Side-chain swaps in a nanobody against a Nocardioidaceae AMP-dependent synthetase/ligase domain-containing protein

The target sequence, which may be one domain of the protein: MRSRSVTNVSWDLLDAPVIHGRGEEPVIQAPAGRTWTHARLLEEVAALGGLLHHLGVGPGVPVVVDLAEDHAVEAVVAALATARVGGVVRTDEDPAAPVTVVSGGVDPAPDGRTRLVRTRGGEVVVEPDLDWSVMLRAGRTDPAACEVLEPGAAYSPTRSVVEQAEALAAEPAPYAPEALRRLLQV

The starting nanobody: EVQLVESGGGLVQPGGSLRLSCAASGRTSSIKFMGWFRQAPGQEREFVALISSDGIIIDYSDSAKGRFTISRDNAKNTVYLQMNSLKPEDTGVYFCAASVSYTRPWDYWGQGTQVTVSS

The nanobody's F33, L50, I57 and D59 gather around target W11, while its F47, L50 and W106 meet target I19. Its I56 and I57 rest against target V148, and its CDR3 residues Y102 and T103 reach target A145 and L42, respectively. Numbering is sequential along each chain, with no antibody scheme.

All structures, and all verdicts on whether binding rises, falls or holds, are computed rather than measured. Each mutant carries nanobody swaps made on the best design so far, called the template, and is compared with it.

1. Problem: I58, in CDR2, only grazes target R4, S5 and V6. After I58→T, is the nanobody predicted to attach better? Solution: No, about as before, and the template stays. Threonine skims target R4 and S5. Neither side chain engages much, which probably explains why the added polarity matters so little.

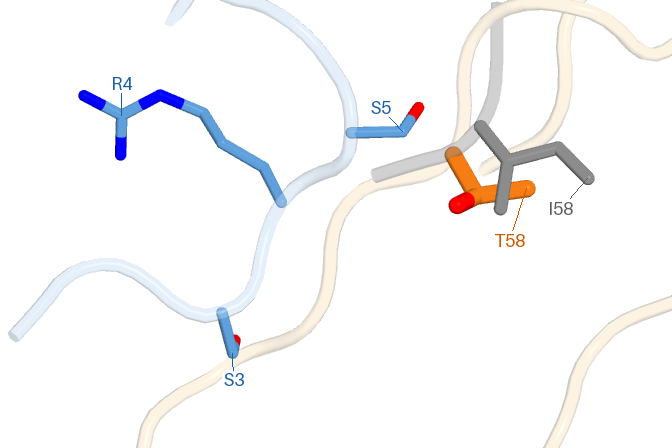
I58→T beside target S3, R4 and S5, with the old side chain gray, the new one orange and target residues blue. Here and below, any dashes link polar atoms that lie close in one sampled model; the text goes by what most predictions agree on, which may be fewer bonds.

2. Problem: Is I58→W, at that same light contact with target R4 to V6, expected to enhance or reduce affinity? Solution: It is expected to enhance it, and this mutant becomes the template. W58 lies along target R2 to S5 and hydrogen-bonds to S5 through its backbone. The nanobody's I56 backbone also bonds to that serine, and its D59 leaves target W11 for a salt bridge with target R4. The broad indole ring likely steadies the target's N-terminal loop where the backbones can pair.

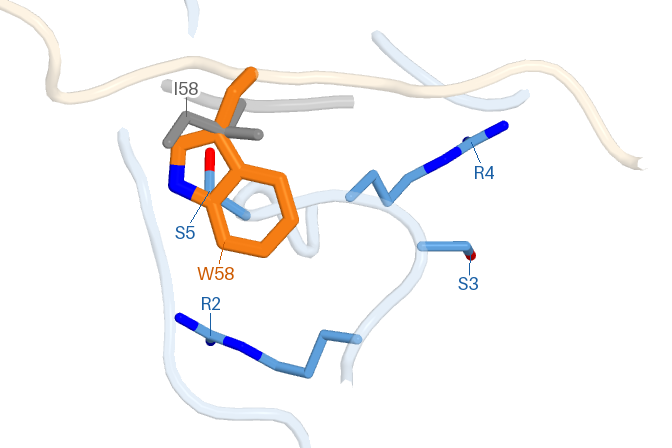
I58→W with target R2, S3, R4 and S5.

3. Problem: S53 in CDR2 and R104 in CDR3 have no lasting target contact, while D59 pairs with target R4 and hydrogen-bonds to target H20. Do S53→W, D59→M and R104→M together reduce predicted affinity? Solution: No, it seems to rise greatly, and all three enter the template. M59 touches target R4 and W11, M104 covers target W11 and I19, and W53 makes no steady contact. The nanobody's Y102 gains a backbone hydrogen bond to target R84, while its W106 leaves target I19. Flexible, nonpolar methionines plausibly suit this hydrophobic patch, but this mutant cannot apportion the credit.

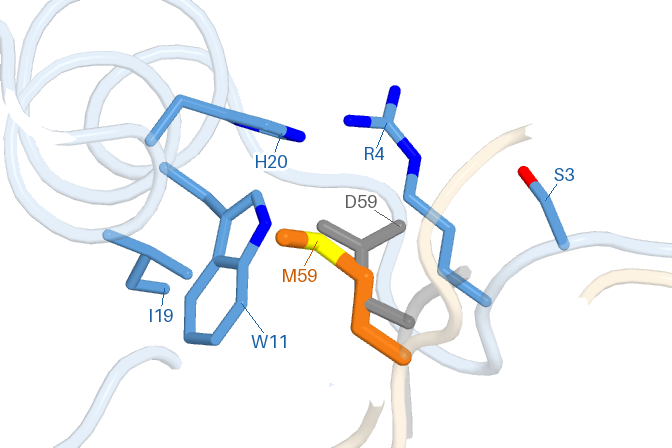
D59→M with target S3, R4, W11, I19 and H20.

4. Problem: T103, in CDR3, rests against target L42. How does predicted binding shift, if at all, with T103→M? Solution: It shifts sharply downward, so T103 stays. Methionine reaches target E43 as well as L42, but the neighboring Y102 loses its bond to target R84. The longer side chain may nudge CDR3 out of place.

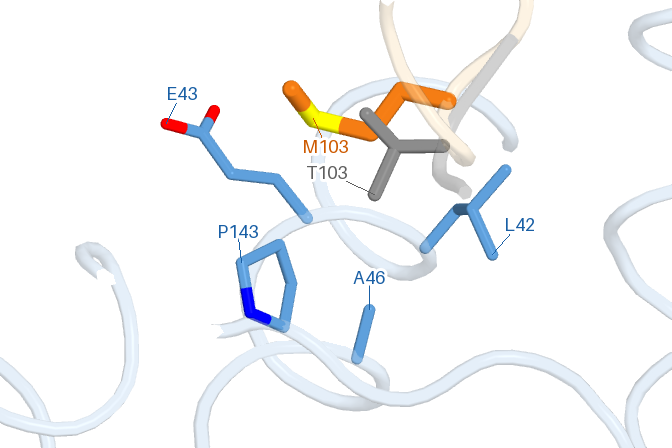
T103→M with target L42, E43, A46 and P143.

5. Problem: I57, in CDR2, leans on target W11. Is the nanobody predicted to attach better after I57→F? Solution: No, far less well, and the template is unchanged. The mutant cannot be placed reliably on the target, so its contacts are unknown. A rigid ring may not fit where the branched isoleucine does.

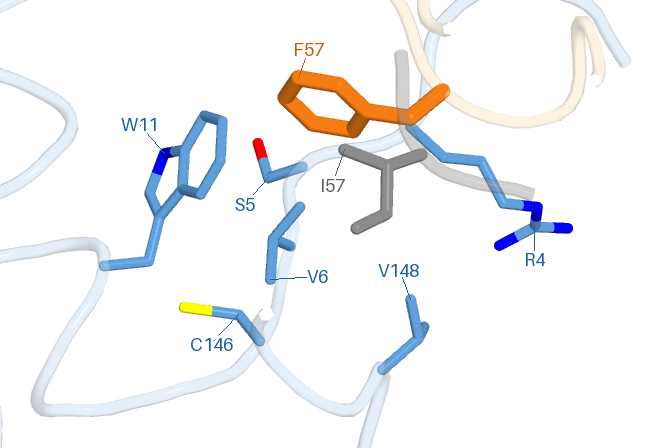
I57→F with target R4, S5, V6, W11, C146 and V148.

6. Problem: Is T103→H, replacing the threonine against target L42, expected to be enhancing or reducing? Solution: It is expected to be strongly reducing, and is dropped. No dependable binding arrangement emerges. Histidine differs from methionine in shape and polarity, but both are larger than threonine, suggesting that room is limited.

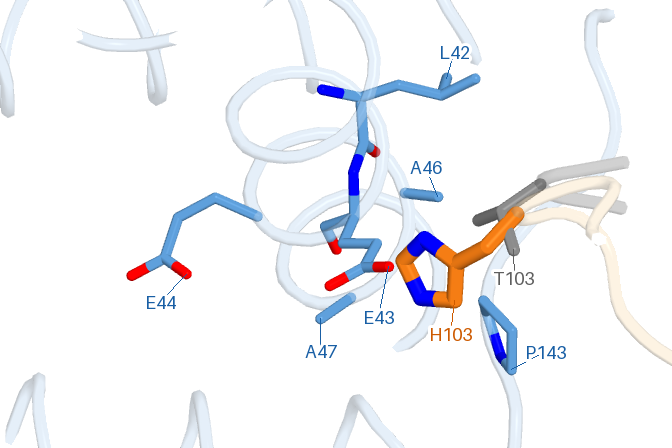
T103→H laid onto the template's pose, with target L42, E43, E44, A46, A47 and P143.

7. Problem: Does I57→P, at the contact with target W11, reduce predicted affinity? Solution: Yes, it seems to fall steeply, so I57 remains. The mutant's position on the target is uncertain. Proline has less reach and constrains the backbone, which could disturb the neighboring I56 and W58 as they bond to target S5.

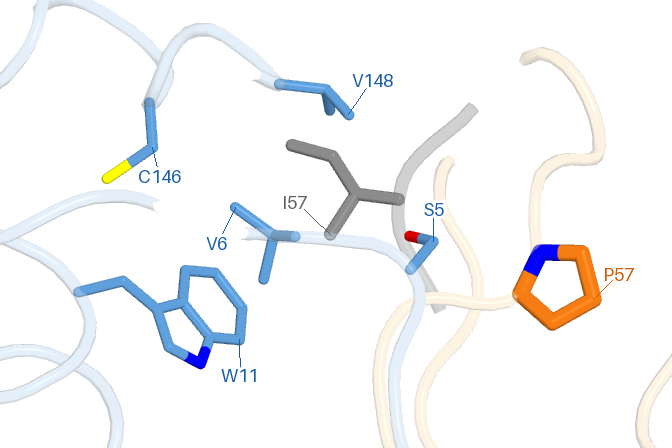
I57→P laid onto the template's pose, with target S5, V6, W11, C146 and V148.

8. Problem: L50, in CDR2, sits against target I19. How does modelled binding shift with L50→E? Solution: It shifts far downward, and the template stands. No trustworthy complex is obtained. The likely cost is burying a negative charge beside hydrophobic target I19 and W11.

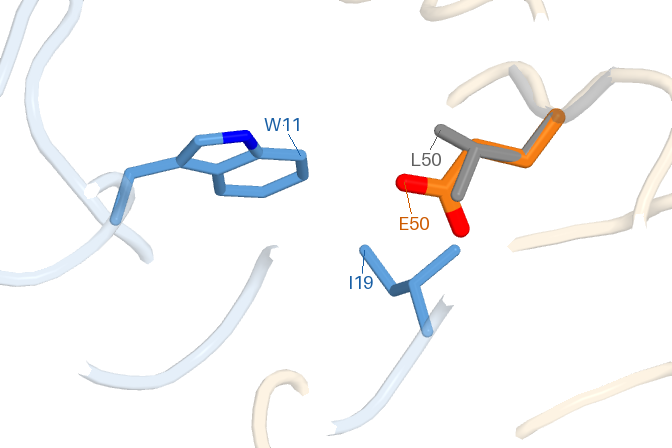
L50→E laid onto the template's pose, with target W11 and I19.

9. Problem: M59 touches target R4 and W11. After M59→D, which restores the starting residue, is attachment predicted to improve? Solution: No, it is about the same, and the template keeps M59. Aspartate touches both residues and hydrogen-bonds to target W11, while the nanobody's M104 moves from target W11 toward D15. The backbone bonds from Y60 to target S3 and from Y102 to target R84 disappear, so neither seems essential. The gain in mutant 3 therefore probably owes more to its other swaps, with M104 the likelier source because it touches the target.

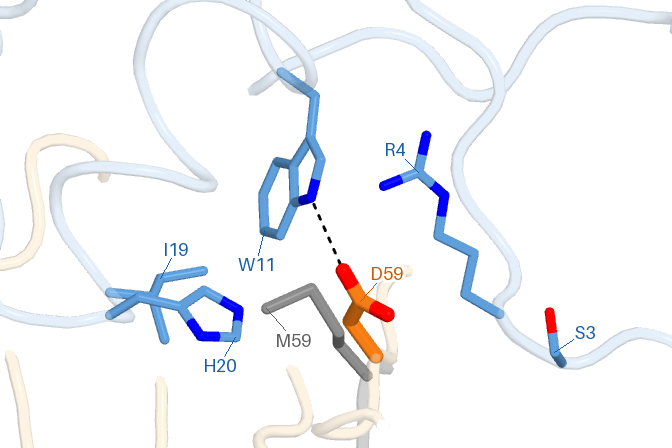
M59→D with target S3, R4, W11, I19 and H20.

10. Problem: Is T103→L, again at the contact with target L42, expected to enhance or reduce affinity? Solution: It is expected to reduce it, and T103 is retained. Leucine meets target L42 and E43, and Y102 again lets go of target R84. Mutant 9 tolerates losing that bond, so excess bulk better explains why methionine, histidine and leucine all fall short.

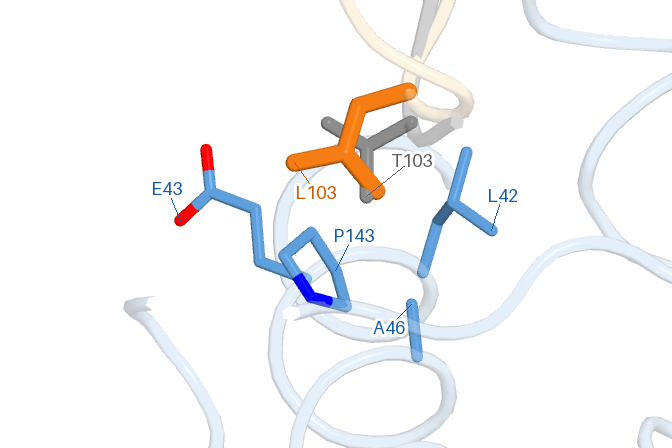
T103→L with target L42, E43, A46 and P143.

11. Problem: F33 in CDR1 brushes target W11, and S101 in CDR3 brushes target P143. I56 touches target V148 and bonds through its backbone to target S5. Do F33→Y, I56→P and S101→D reduce predicted affinity? Solution: Yes, it seems to drop greatly, and none is kept. Y33 and D101 remain marginal contacts. P56 still touches target V148, but the bond to S5 is gone and W58 comes away from target R2 to R4. Proline lacks a backbone NH and is a plausible culprit, though no swap here is tested alone.

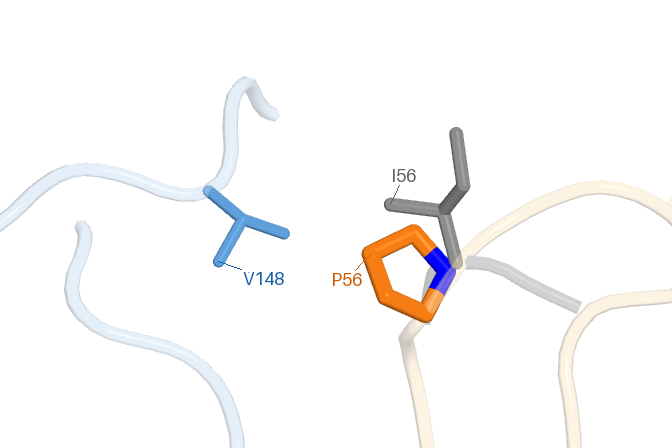
I56→P with target V148.

12. Problem: W58 lines target R2 to S5, M59 touches target R4 and W11, and M104 covers target W11 and I19. How does predicted binding shift with W58→I, M59→D and M104→R? Solution: It shifts steeply downward, leaving the template as it is. I58 merely grazes target S5, D59 bonds to target H20, and R104 finds no lasting partner. The nanobody's I56, Y60 and K65 also lose contacts with the N-terminal loop. This mutant is the starting design plus W53, so that tryptophan alone cannot sustain the gains. Since M59→D alone changes little, losing W58, M104 or both probably does the damage.

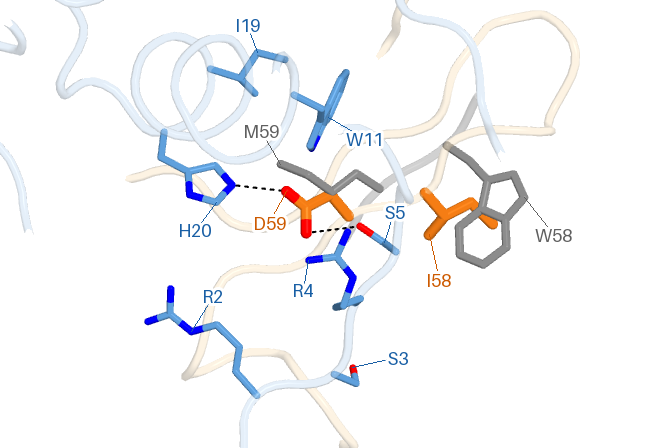
W58→I and M59→D with target R2, S3, R4, S5, W11, I19 and H20.

13. Problem: W58 spans target R2 to S5 and hydrogen-bonds to S5. With W58→T alone, is the nanobody predicted to attach better? Solution: No, much less well, so W58 stays. Threonine holds only target S3, and the nanobody's I56 loses target S5 and V148. Although the bonds at 58 involve its backbone, they appear to need the large ring, whose surface neither threonine nor isoleucine supplies.

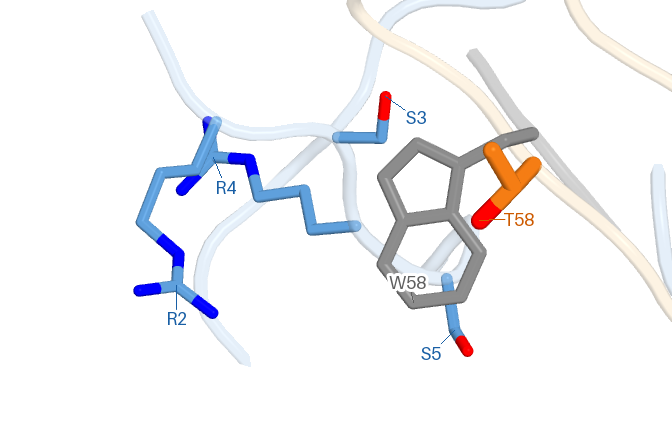
W58→T with target R2, S3, R4 and S5.

14. Problem: Is L50→V, which shortens the side chain against target I19, expected to be enhancing or reducing? Solution: It is expected to be enhancing, and V50 joins the template. Valine has only slight contact with target I19, but the nanobody's I57 now reaches target V6 and its M59 reaches target A16. A smaller residue that, unlike glutamate, stays nonpolar may let its neighbors settle closer, though the contacts do not fully explain the gain.

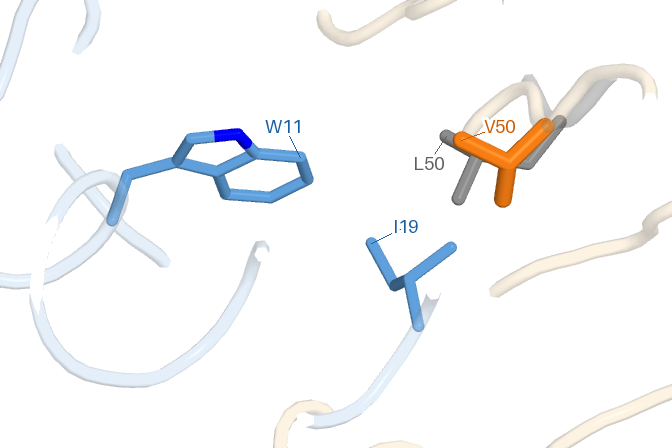
L50→V with target W11 and I19.

15. Problem: I57 now touches target V6 and W11. Does I57→K reduce predicted affinity? Solution: Yes, it seems to decrease, and the swap is not kept. Lysine touches target V6, C146 and V148 but gives up W11, while the nanobody's I56 loses target V148. Together with phenylalanine and proline, this suggests that the site favors isoleucine's particular combination of shape and nonpolar character.

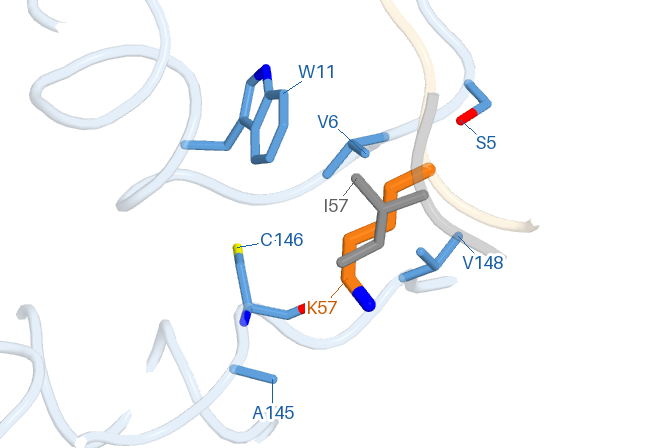
I57→K with target S5, V6, W11, A145, C146 and V148.

The best design overall is mutant 14, carrying L50→V, S53→W, I58→W, D59→M and R104→M. It is predicted to bind far better than the starting nanobody, with a confidently modelled interface.

Its sequence: EVQLVESGGGLVQPGGSLRLSCAASGRTSSIKFMGWFRQAPGQEREFVAVISWDGIIWMYSDSAKGRFTISRDNAKNTVYLQMNSLKPEDTGVYFCAASVSYTMPWDYWGQGTQVTVSS

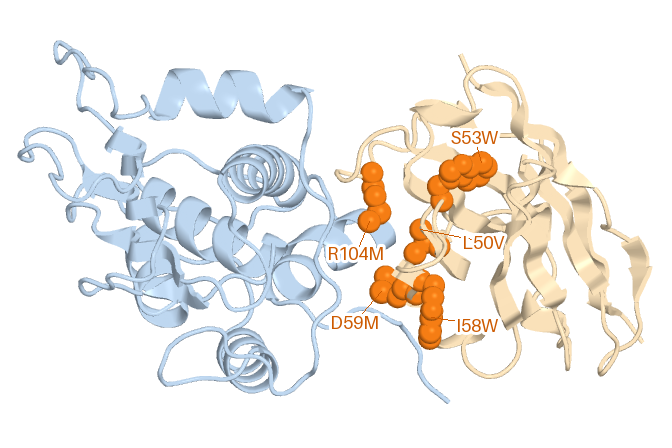
The whole final complex, with the target pale blue, the nanobody pale orange and side chains that differ from the start as orange spheres.

The predictions favor a binder that holds the target's N-terminal loop while covering the hydrophobic patch beside it. Along target R2 to S5, they favor a broad tryptophan at nanobody position 58, with backbone hydrogen bonds from positions 56 and 58 to target S5. Around target W11 and I19, the favored surface is nonpolar: isoleucine at 57, a small valine at 50 and probably methionine at 104, alongside F33 and F47. Position 59 accepts methionine or aspartate, and W53 has no demonstrated role. Against target L42, the compact threonine at 103 outperforms every replacement tried.

The predictions disfavor bulkier residues at 103, a negative charge at 50, smaller side chains at 58, and phenylalanine, proline or lysine at 57. Proline at 56 is also suspect, although it appears only in combination.